User: What surface does the binder cover on this target, a bacterial Nudix hydrolase domain-containing protein?

Target: MKSYIQTLREKIGTSLLLCPSVAAAILDSDGRILLQEKTSGEGWSLPAGAIEPGEMPAEALVREVMEETGYPVSIETILGVFGGKEFRHTYPNGDRVEYVVTLFRCRIIGCQTAITDGETKSLRYFSQAHMPPLGLPYPIALLFGDNSNGDRSSDAPSMPRR

Starting binder: DEEIERLEDFFRSQVRRIRRLRAERERRGGSDEAAEEEKILARGFARYFARALERARERGNPEYRRARRIFVRVMRREFRDPAIDRMLRELEQ

Folding the sequences together gives this model.
């Protein structure tokens, strides 16, 4: 079961890969955000993953969150699209990636099932005040629902409001 | 087998959820936004379950063929969606 990205790596080696990706901002009733701890020791991150060929970003988001967290979610809105050189990462094996991330606000809509993704060590909710470092420079206030109209409008096309 | 049973229970719960969303949409006269939400959820669930079934096959789970048959039959009955149909055909190969 070789992913599209693994297939590309076999052809391009460690060269910089632009990676269309999705990430989920999921808050609990206390306003804390769900993060996942990676088994690789890379710390905490949003539930996130690559879009596979043929997936719309929204359907990739639903799939990735279920795989990484066991939670079924529905999408409330797109918070933004992020990328550029600030969204680059070099893995320990030398693989270089630049993420293009569509960030979604999501709501859990059902009970958790078993996590089958071997890359997730644990899940935890964090308050804004206690946010750990994330591997990518998302605007932290945006994750917690600080939706200043100017900030989103100035950086990306406006998204439909709910 | 507990792995397959958990997957099947979760599958049934998500199908029931989608049925409820569809019924609620029909009572409200339907909207393009509500129809799009149902499509996104159904496609995301379908990809998740197809990949979970493939992992069960790779592990040699003896209930894989039964679980796949039920999954394919239910998804084809519940959804008329080209992307789901393609996923199901790929799973049957």
């Amino acid at each position: 079961m070789k992913s599209y990205i693994q297939t590309l790596r076999e052809k391009i080696g460690t060269s910089l890969l632009l990676c269309p990706s999705v990430a989920a901002a999921i808050l609990d009733s206390d306003g804390r955000i769900l993060l996942q701890e990676k088994t690789s020791g890379e710390g905490w991150s949003l539930p996130a993953g690559a879009i596979e060929p043929g997936e719309m970003p929204a359907e990739a988001l639903v799939r990735e969150v279920m795989e990484e967290t066991g939670y079924p979610v529905s999408i409330e809105t797109i918070l933004g699209v992020f990328g550029g050189k600030e969204f680059r990462h070099t893995y320990p094996n030398g693989d270089r990636v630049e993420y293009v991330v569509t960030l979604f606000r999501c709501r859990i809509i059902g009970c958790q099932t078993a996590i089958t993704d071997g890359e997730t060590k644990s899940l935890r909710y964090f308050s804004q005040a206690h946010m750990p470092p994330l591997g990518l420079p998302y605007p932290i206030a945006l994750l917690f629902g600080d939706n200043s109209n100017g900030d989103r409008s100035s950086d990306a096309p406006s998204m439909p409001r709910r | 087998d507990e792995e397959i049973e958990r997957l099947e229970d979760f599958f049934r719960s998500q199908v029931r959820r989608i049925r409820r969303l569809r019924a609620e949409r029909e009572r409200r006269g339907g909207s393009d936004e509500a129809a799009e939400e149902e499509k996104i959820l159904a496609r995301g669930f379908a990809r998740y379950f197809a990949r979970a079934l493939e992992r069960a096959r790779e592990r040699g789970n003896p209930e894989y063929r039964r679980a796949r048959r039920i999954f394919v039959r239910v998804m084809r009955r519940e959804f008329r969606d080209p992307a789901i149909d393609r996923m199901l055909r790929e799973l049957e190969q």

Advisor: It covers a target helix bearing hydrophobic Val62 and Met66 and charged Glu59, Arg63 and Glu67, plus nearby loops, including the stretch from Ile109 to Thr116. The binder's second helix supplies most contacts, helped by its first. All structures and binding changes here come from a prediction model's assessment of each mutant's interface, not from measurement.

User: What happens with Arg17Leu, Leu41Val and Tyr48Met in the binder?

Advisor: Together they are expected to reduce affinity sharply. In the first helix, leucine cannot make Arg17's hydrogen bond to the target's Ile109 backbone. In the second, the shorter Val41 loses target Val62, while Met48 still meets target Met66 and Glu67. No single substitution can be blamed.

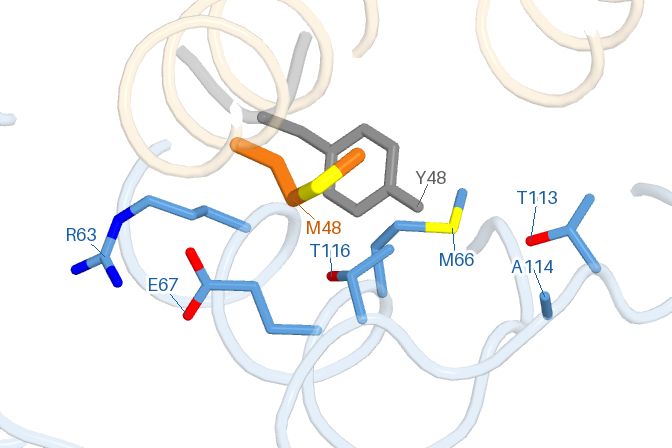
Tyr48Met near target Met66, Glu67 and Thr116, with the old side chain gray, the new one orange and target residues blue. Each close-up shows one of several predicted models, with close polar atoms joined by dashes; the text counts only contacts that most of the models share.

User: And Phe10Tyr, Leu41Ile and Arg43Tyr?

Advisor: This mutant is predicted to destabilize the complex severely. The original residues touch the target's Met66, Val62 and Glu59, respectively, among others. The mutant cannot be placed reliably, so its new contacts are unknown.

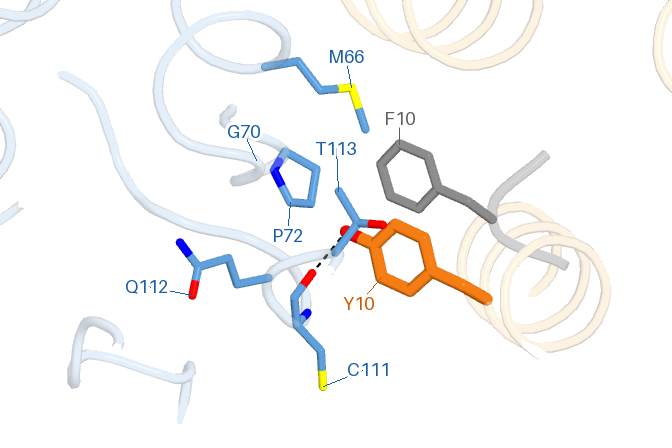
Phe10Tyr near target Met66, Pro72 and Thr113.

User: How about Ala52Gln?

Advisor: It is expected to reduce affinity. Ala52, in the second helix, has no lasting contact, and glutamine only grazes target Glu67. The contacts do not explain the loss.

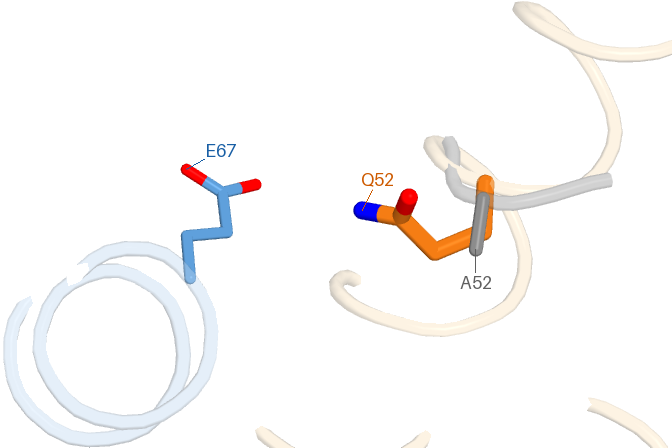
Ala52Gln beside target Glu67.

User: What does Phe10Leu do?

Advisor: Strong destabilization of the complex is predicted. This first-helix ring rests against target Met66, Pro72 and Thr113, whereas leucine keeps only Thr113.

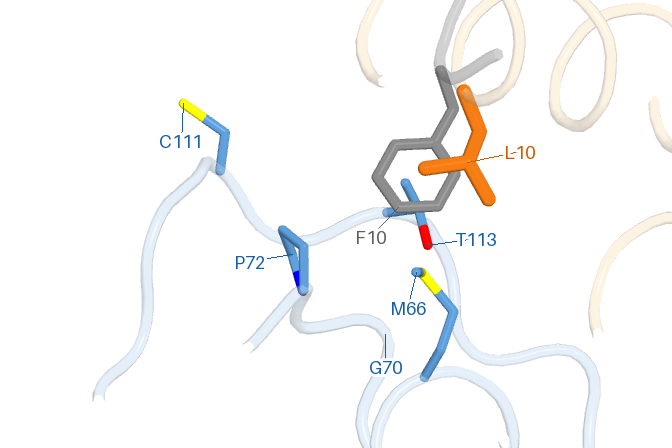
Phe10Leu among target Met66, Pro72 and Thr113.

User: And Phe10Ala?

Advisor: Affinity is expected to stay about the same. Alanine also keeps only target Thr113, so lost ring contacts cannot alone explain the leucine result. Binder Tyr48 gains target Thr116, which may compensate. The starting design remains the incumbent, the best so far.

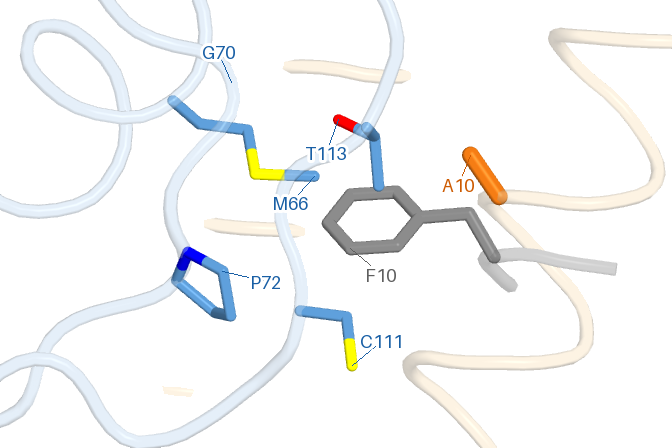
Phe10Ala among target Met66, Pro72 and Thr113.

User: What about Phe45Leu?

Advisor: The substitution is predicted to destabilize the complex. From the second helix, phenylalanine spans target Val62 and Met66, but leucine reaches only Met66. Binder Leu41 also loses Val62, and Phe10 loses target Pro72. The smaller side chain probably covers this hydrophobic patch less well.

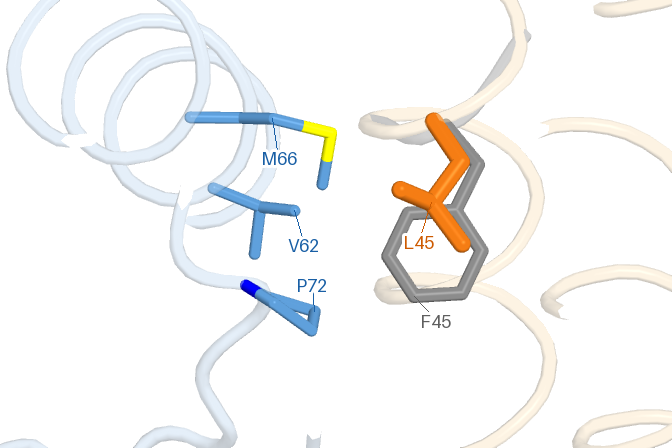
Phe45Leu facing target Val62, Met66 and Pro72.

User: How do Phe11Ile, Gln14Val and Arg28Ala fare?

Advisor: These first-helix substitutions are expected to enhance affinity, and the mutant becomes the incumbent. Val14 keeps glutamine's contact with target Pro72, whose nonpolar ring may suit valine better. Positions 11 and 28 make no persistent contact before or after. Binder Ile40 gains target Glu59, but Phe10 and Leu41 lose contacts, so the source of the gain is unclear.

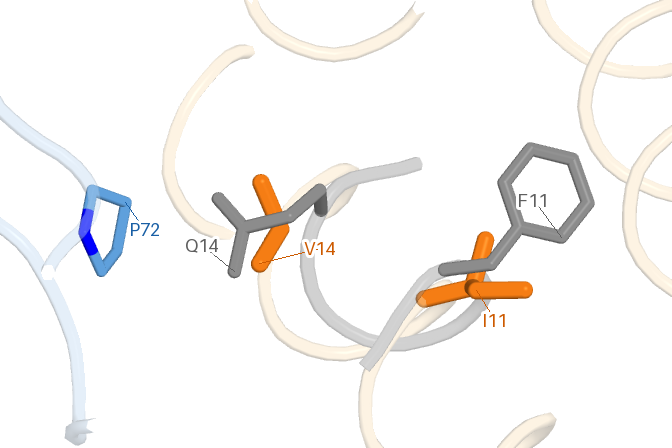
Gln14Val and Phe11Ile with target Pro72.

User: On that incumbent, what about Leu7Lys, Arg17Gln and Arg43Glu?

Advisor: A large drop in affinity is expected. Lys7 still meets target Ile115, but Gln17 loses the hydrogen bond to the target's Ile109 backbone. Glu43 replaces a salt bridge to target Glu59 with two neighboring negative charges. Both changes plausibly hurt, though neither is isolated.

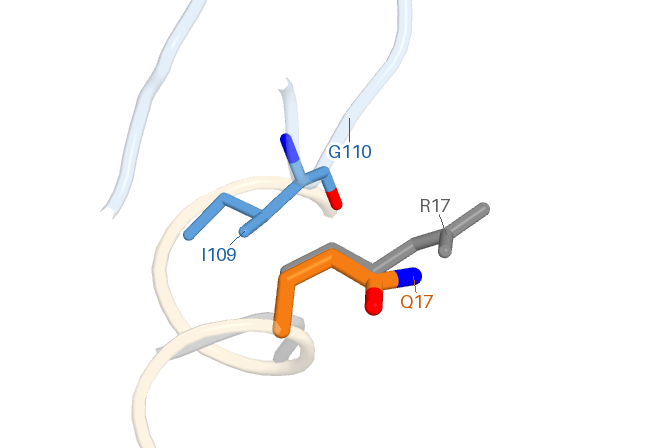
Arg17Gln beside target Ile109 and Gly110.

User: And Glu3Arg?

Advisor: The complex is predicted to be about as stable as the incumbent's. Glu3, near the binder's N-terminus, just brushes target Ile115, and arginine makes no consistent contact. Charge probably matters little at this fringe. The substitution is not kept.

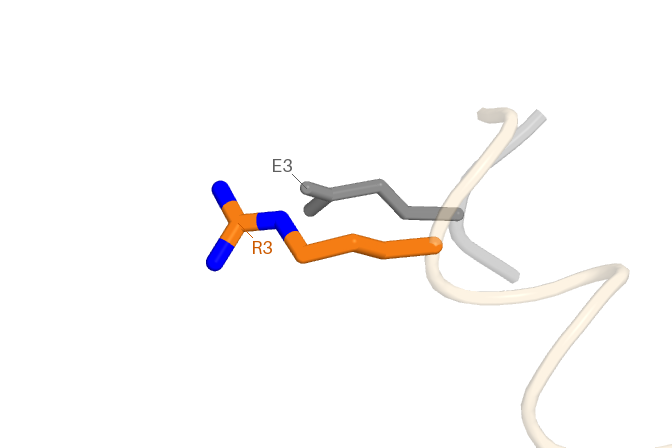
Glu3Arg, with no target residue close enough to draw.

User: What of Leu7Val, Arg47Asn and Arg55Thr?

Advisor: They are predicted to destabilize the complex greatly. In the incumbent, Leu7 touches target Ile115, Arg47 forms a salt bridge with target Glu55, and Arg55 skims target Glu67 and Asp117. Removing positive charge near these acids may contribute, but the mutant's position is too uncertain to tell.

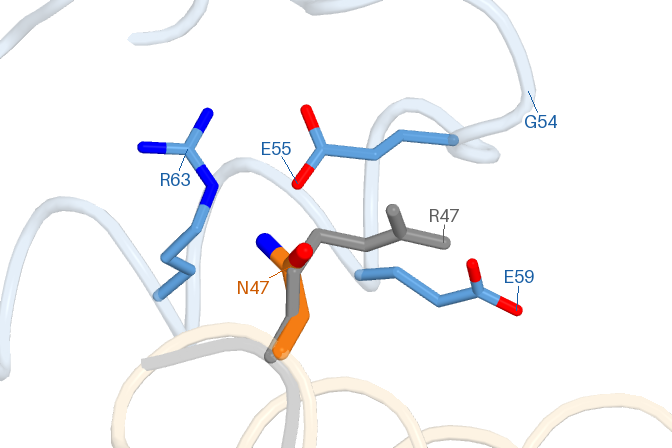
Arg47Asn, overlaid on the incumbent's pose, near target Glu55, Glu59 and Arg63.

User: How does Phe10Leu do with Arg43Lys and Ala56Leu?

Advisor: The trio is expected to reduce affinity. Leu10 trades target Met66 for Ile115, Lys43 preserves the salt bridge to target Glu59, and position 56 stays clear of the target. Leu10 is a suspect, given its earlier result, but the other two may contribute.

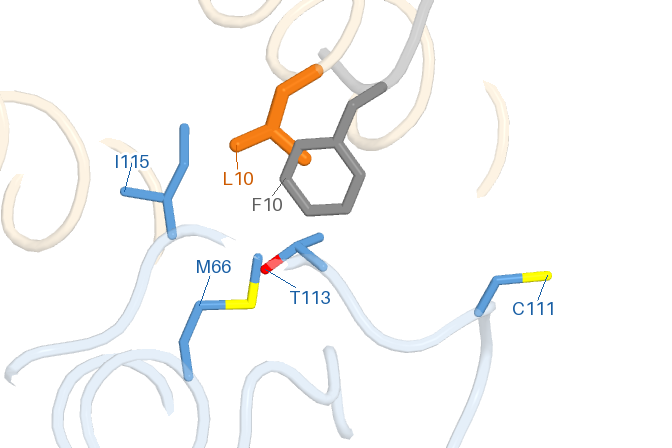
Phe10Leu near target Met66, Thr113 and Ile115.

User: What about Arg25Phe, Gly44Glu and Glu58Tyr?

Advisor: The prediction is a heavily destabilized complex. Arg25 lies near the like charge of target Arg107, Glu58 grazes target Met1, and Gly44 sits by target Glu59, Val62 and Arg63. Glutamate might crowd that spot, but no dependable binding arrangement emerges to check this.

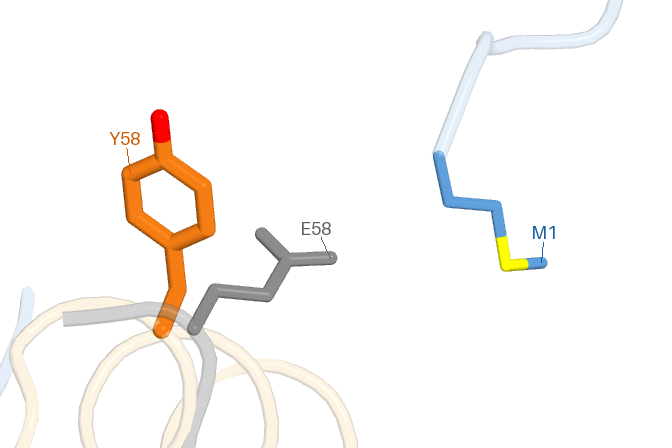
Glu58Tyr, overlaid on the incumbent's pose, beside target Met1.

User: And Ala50Ile?

Advisor: It is predicted to stabilize the complex, making this mutant the incumbent. Neither side chain at this second-helix position holds a target contact. However, binder Arg47 switches its salt bridge from target Glu55 to Glu59 and hydrogen-bonds to the target's Gly54 backbone, while Tyr48 bonds to the target's Ile115 backbone. The bulkier residue may act indirectly by adjusting how the helix sits.

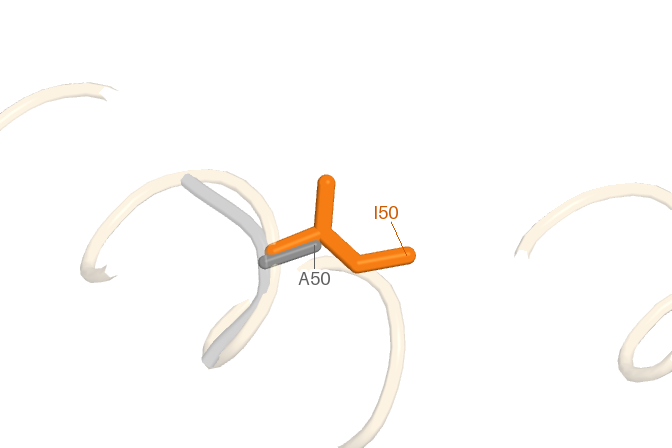
Ala50Ile, with no target residue near enough to draw.

User: With Ile50 in place, what does Glu37Met do?

Advisor: Affinity is expected to fall steeply. Glu37, in the second helix, lightly touches target Ser74 and Ile75, and methionine loses both. Binder Tyr48 also loses its packing and hydrogen bond with target Ile115, suggesting an effect that spreads across the interface.

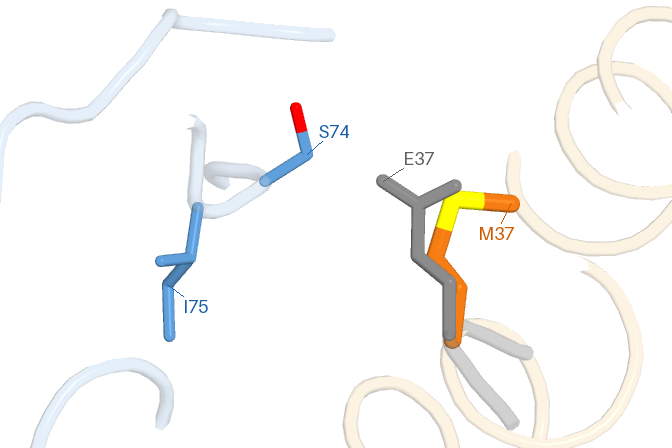
Glu37Met near target Ser74 and Ile75.

User: How about Arg47Tyr?

Advisor: Little change in affinity is expected, and the incumbent stays. Tyrosine gives up the bond to target Gly54 and the salt bridge to Glu59, but lies against target Glu55, Glu59 and Arg63. The ring's packing may offset the lost polar interactions.

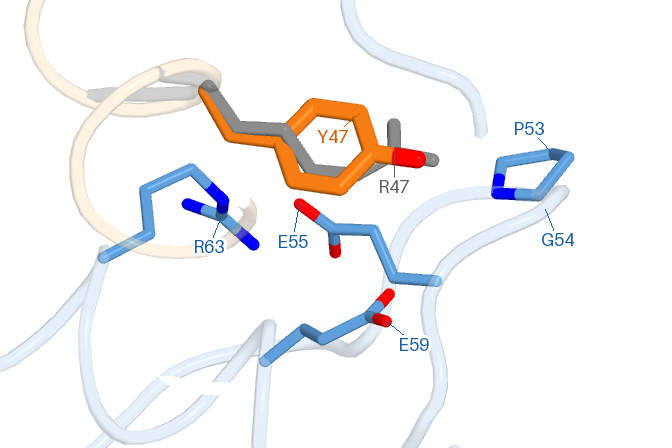
Arg47Tyr among target Gly54, Glu55, Glu59 and Arg63.

User: And Arg16Ala, Glu37Met and Arg47Tyr together?

Advisor: They are predicted to destabilize the complex markedly. Position 16 is out of contact either way, Tyr47 sits as it does alone, and Met37 again loses target Ser74 and Ile75. The binder shifts, and Tyr48 loses its bond to target Ile115. The single mutants point to Glu37Met as the likely cause.

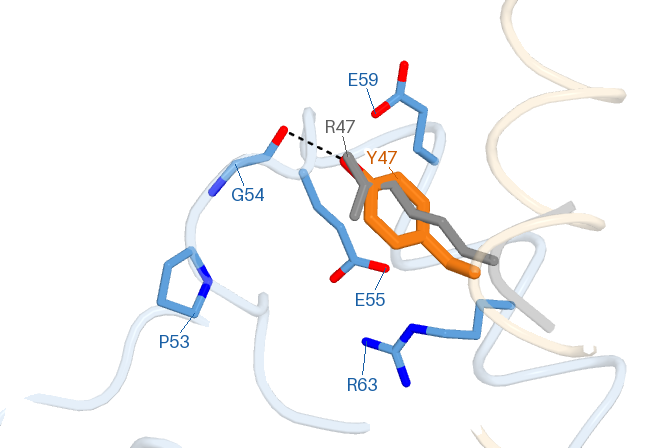
Arg47Tyr with target Glu55, Glu59 and Arg63 in the triple mutant.

User: What does Phe10Ala do on this incumbent?

Advisor: Here it is expected to reduce affinity greatly, unlike in the starting design. Both side chains touch only target Thr113. Binder Arg55 loses target Asp117, while Phe45 gains target Val62 and Pro72. These contacts offer no clear explanation, but tolerance evidently depends on the surrounding sequence.

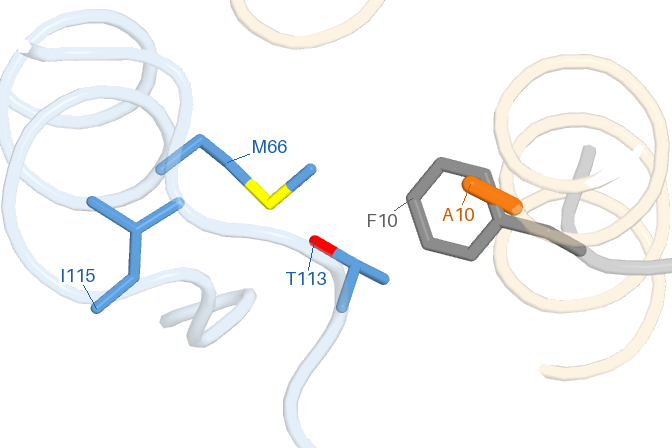
Phe10Ala near target Met66, Thr113 and Ile115.

User: What about Leu7Ala, Arg47Tyr and Arg86Ala?

Advisor: A less stable complex is predicted. Ala7 loses leucine's light touch on target Ile115, Tyr47 again swaps polar bonds for packing, and position 86, in the fourth helix, stays off the interface. Binder Tyr48 loses target Ile115, and Arg55 loses target Asp117. Since Arg47Tyr alone is neutral, the alanines or the combination may be responsible.

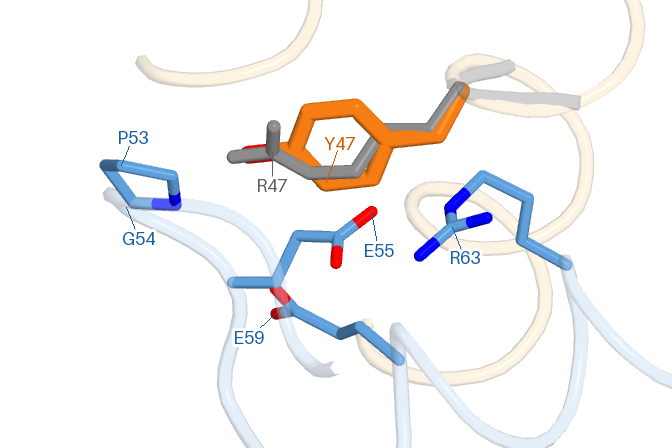
Arg47Tyr beside target Gly54, Glu55, Glu59 and Arg63.

User: Which design is best overall?

Advisor: The one carrying Phe11Ile, Gln14Val, Arg28Ala and Ala50Ile. It is expected to enhance affinity greatly over the start, and its interface is predicted with confidence.

Final binder: DEEIERLEDFIRSVVRRIRRLRAERERAGGSDEAAEEEKILARGFARYFIRALERARERGNPEYRRARRIFVRVMRREFRDPAIDRMLRELEQ

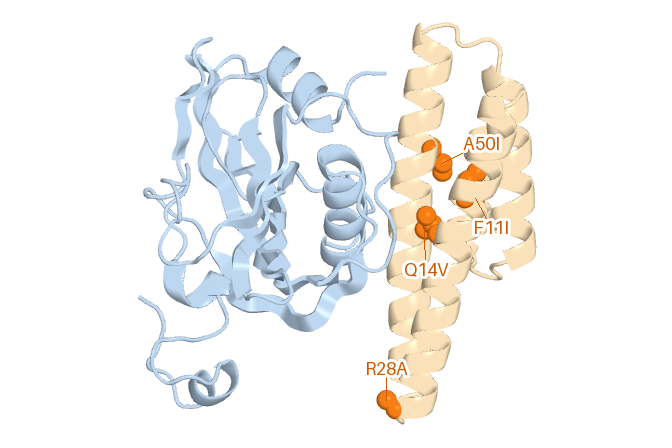
The final complex, with the target pale blue, the binder pale orange and side chains that differ from the start as orange spheres.

User: So what does this target want from a binder?

Advisor: The predictions favor a helix with hydrophobic residues in the middle of its contact face and positive charges around them. Binder Phe45 covers target Met66, and Tyr48 lies across the target's Arg63, Met66 and Glu67 while bonding to its Ile115 backbone. Arg43 and Arg47 pair with target Glu59, and Arg51 with target Glu52 and Glu67, although position 47 also accepts tyrosine. At the edges, binder Arg17, Arg55 and Glu58 bond to the target backbone at Ile109, Thr116 and Met1. Several of these residues are never varied alone, so their roles are inferred.

The predictions also favor keeping binder Phe10, Glu37 and Ala52, and adopting Ile50 and the group of Ile11, Val14 and Ala28, though most of these have little direct contact. They disfavor leucine at 10 or 45, methionine at 37, glutamine at 52 and, in the final design, alanine at 10. Less certainly, they argue against an acid facing target Glu59 or losing the hydrogen bond from binder position 17.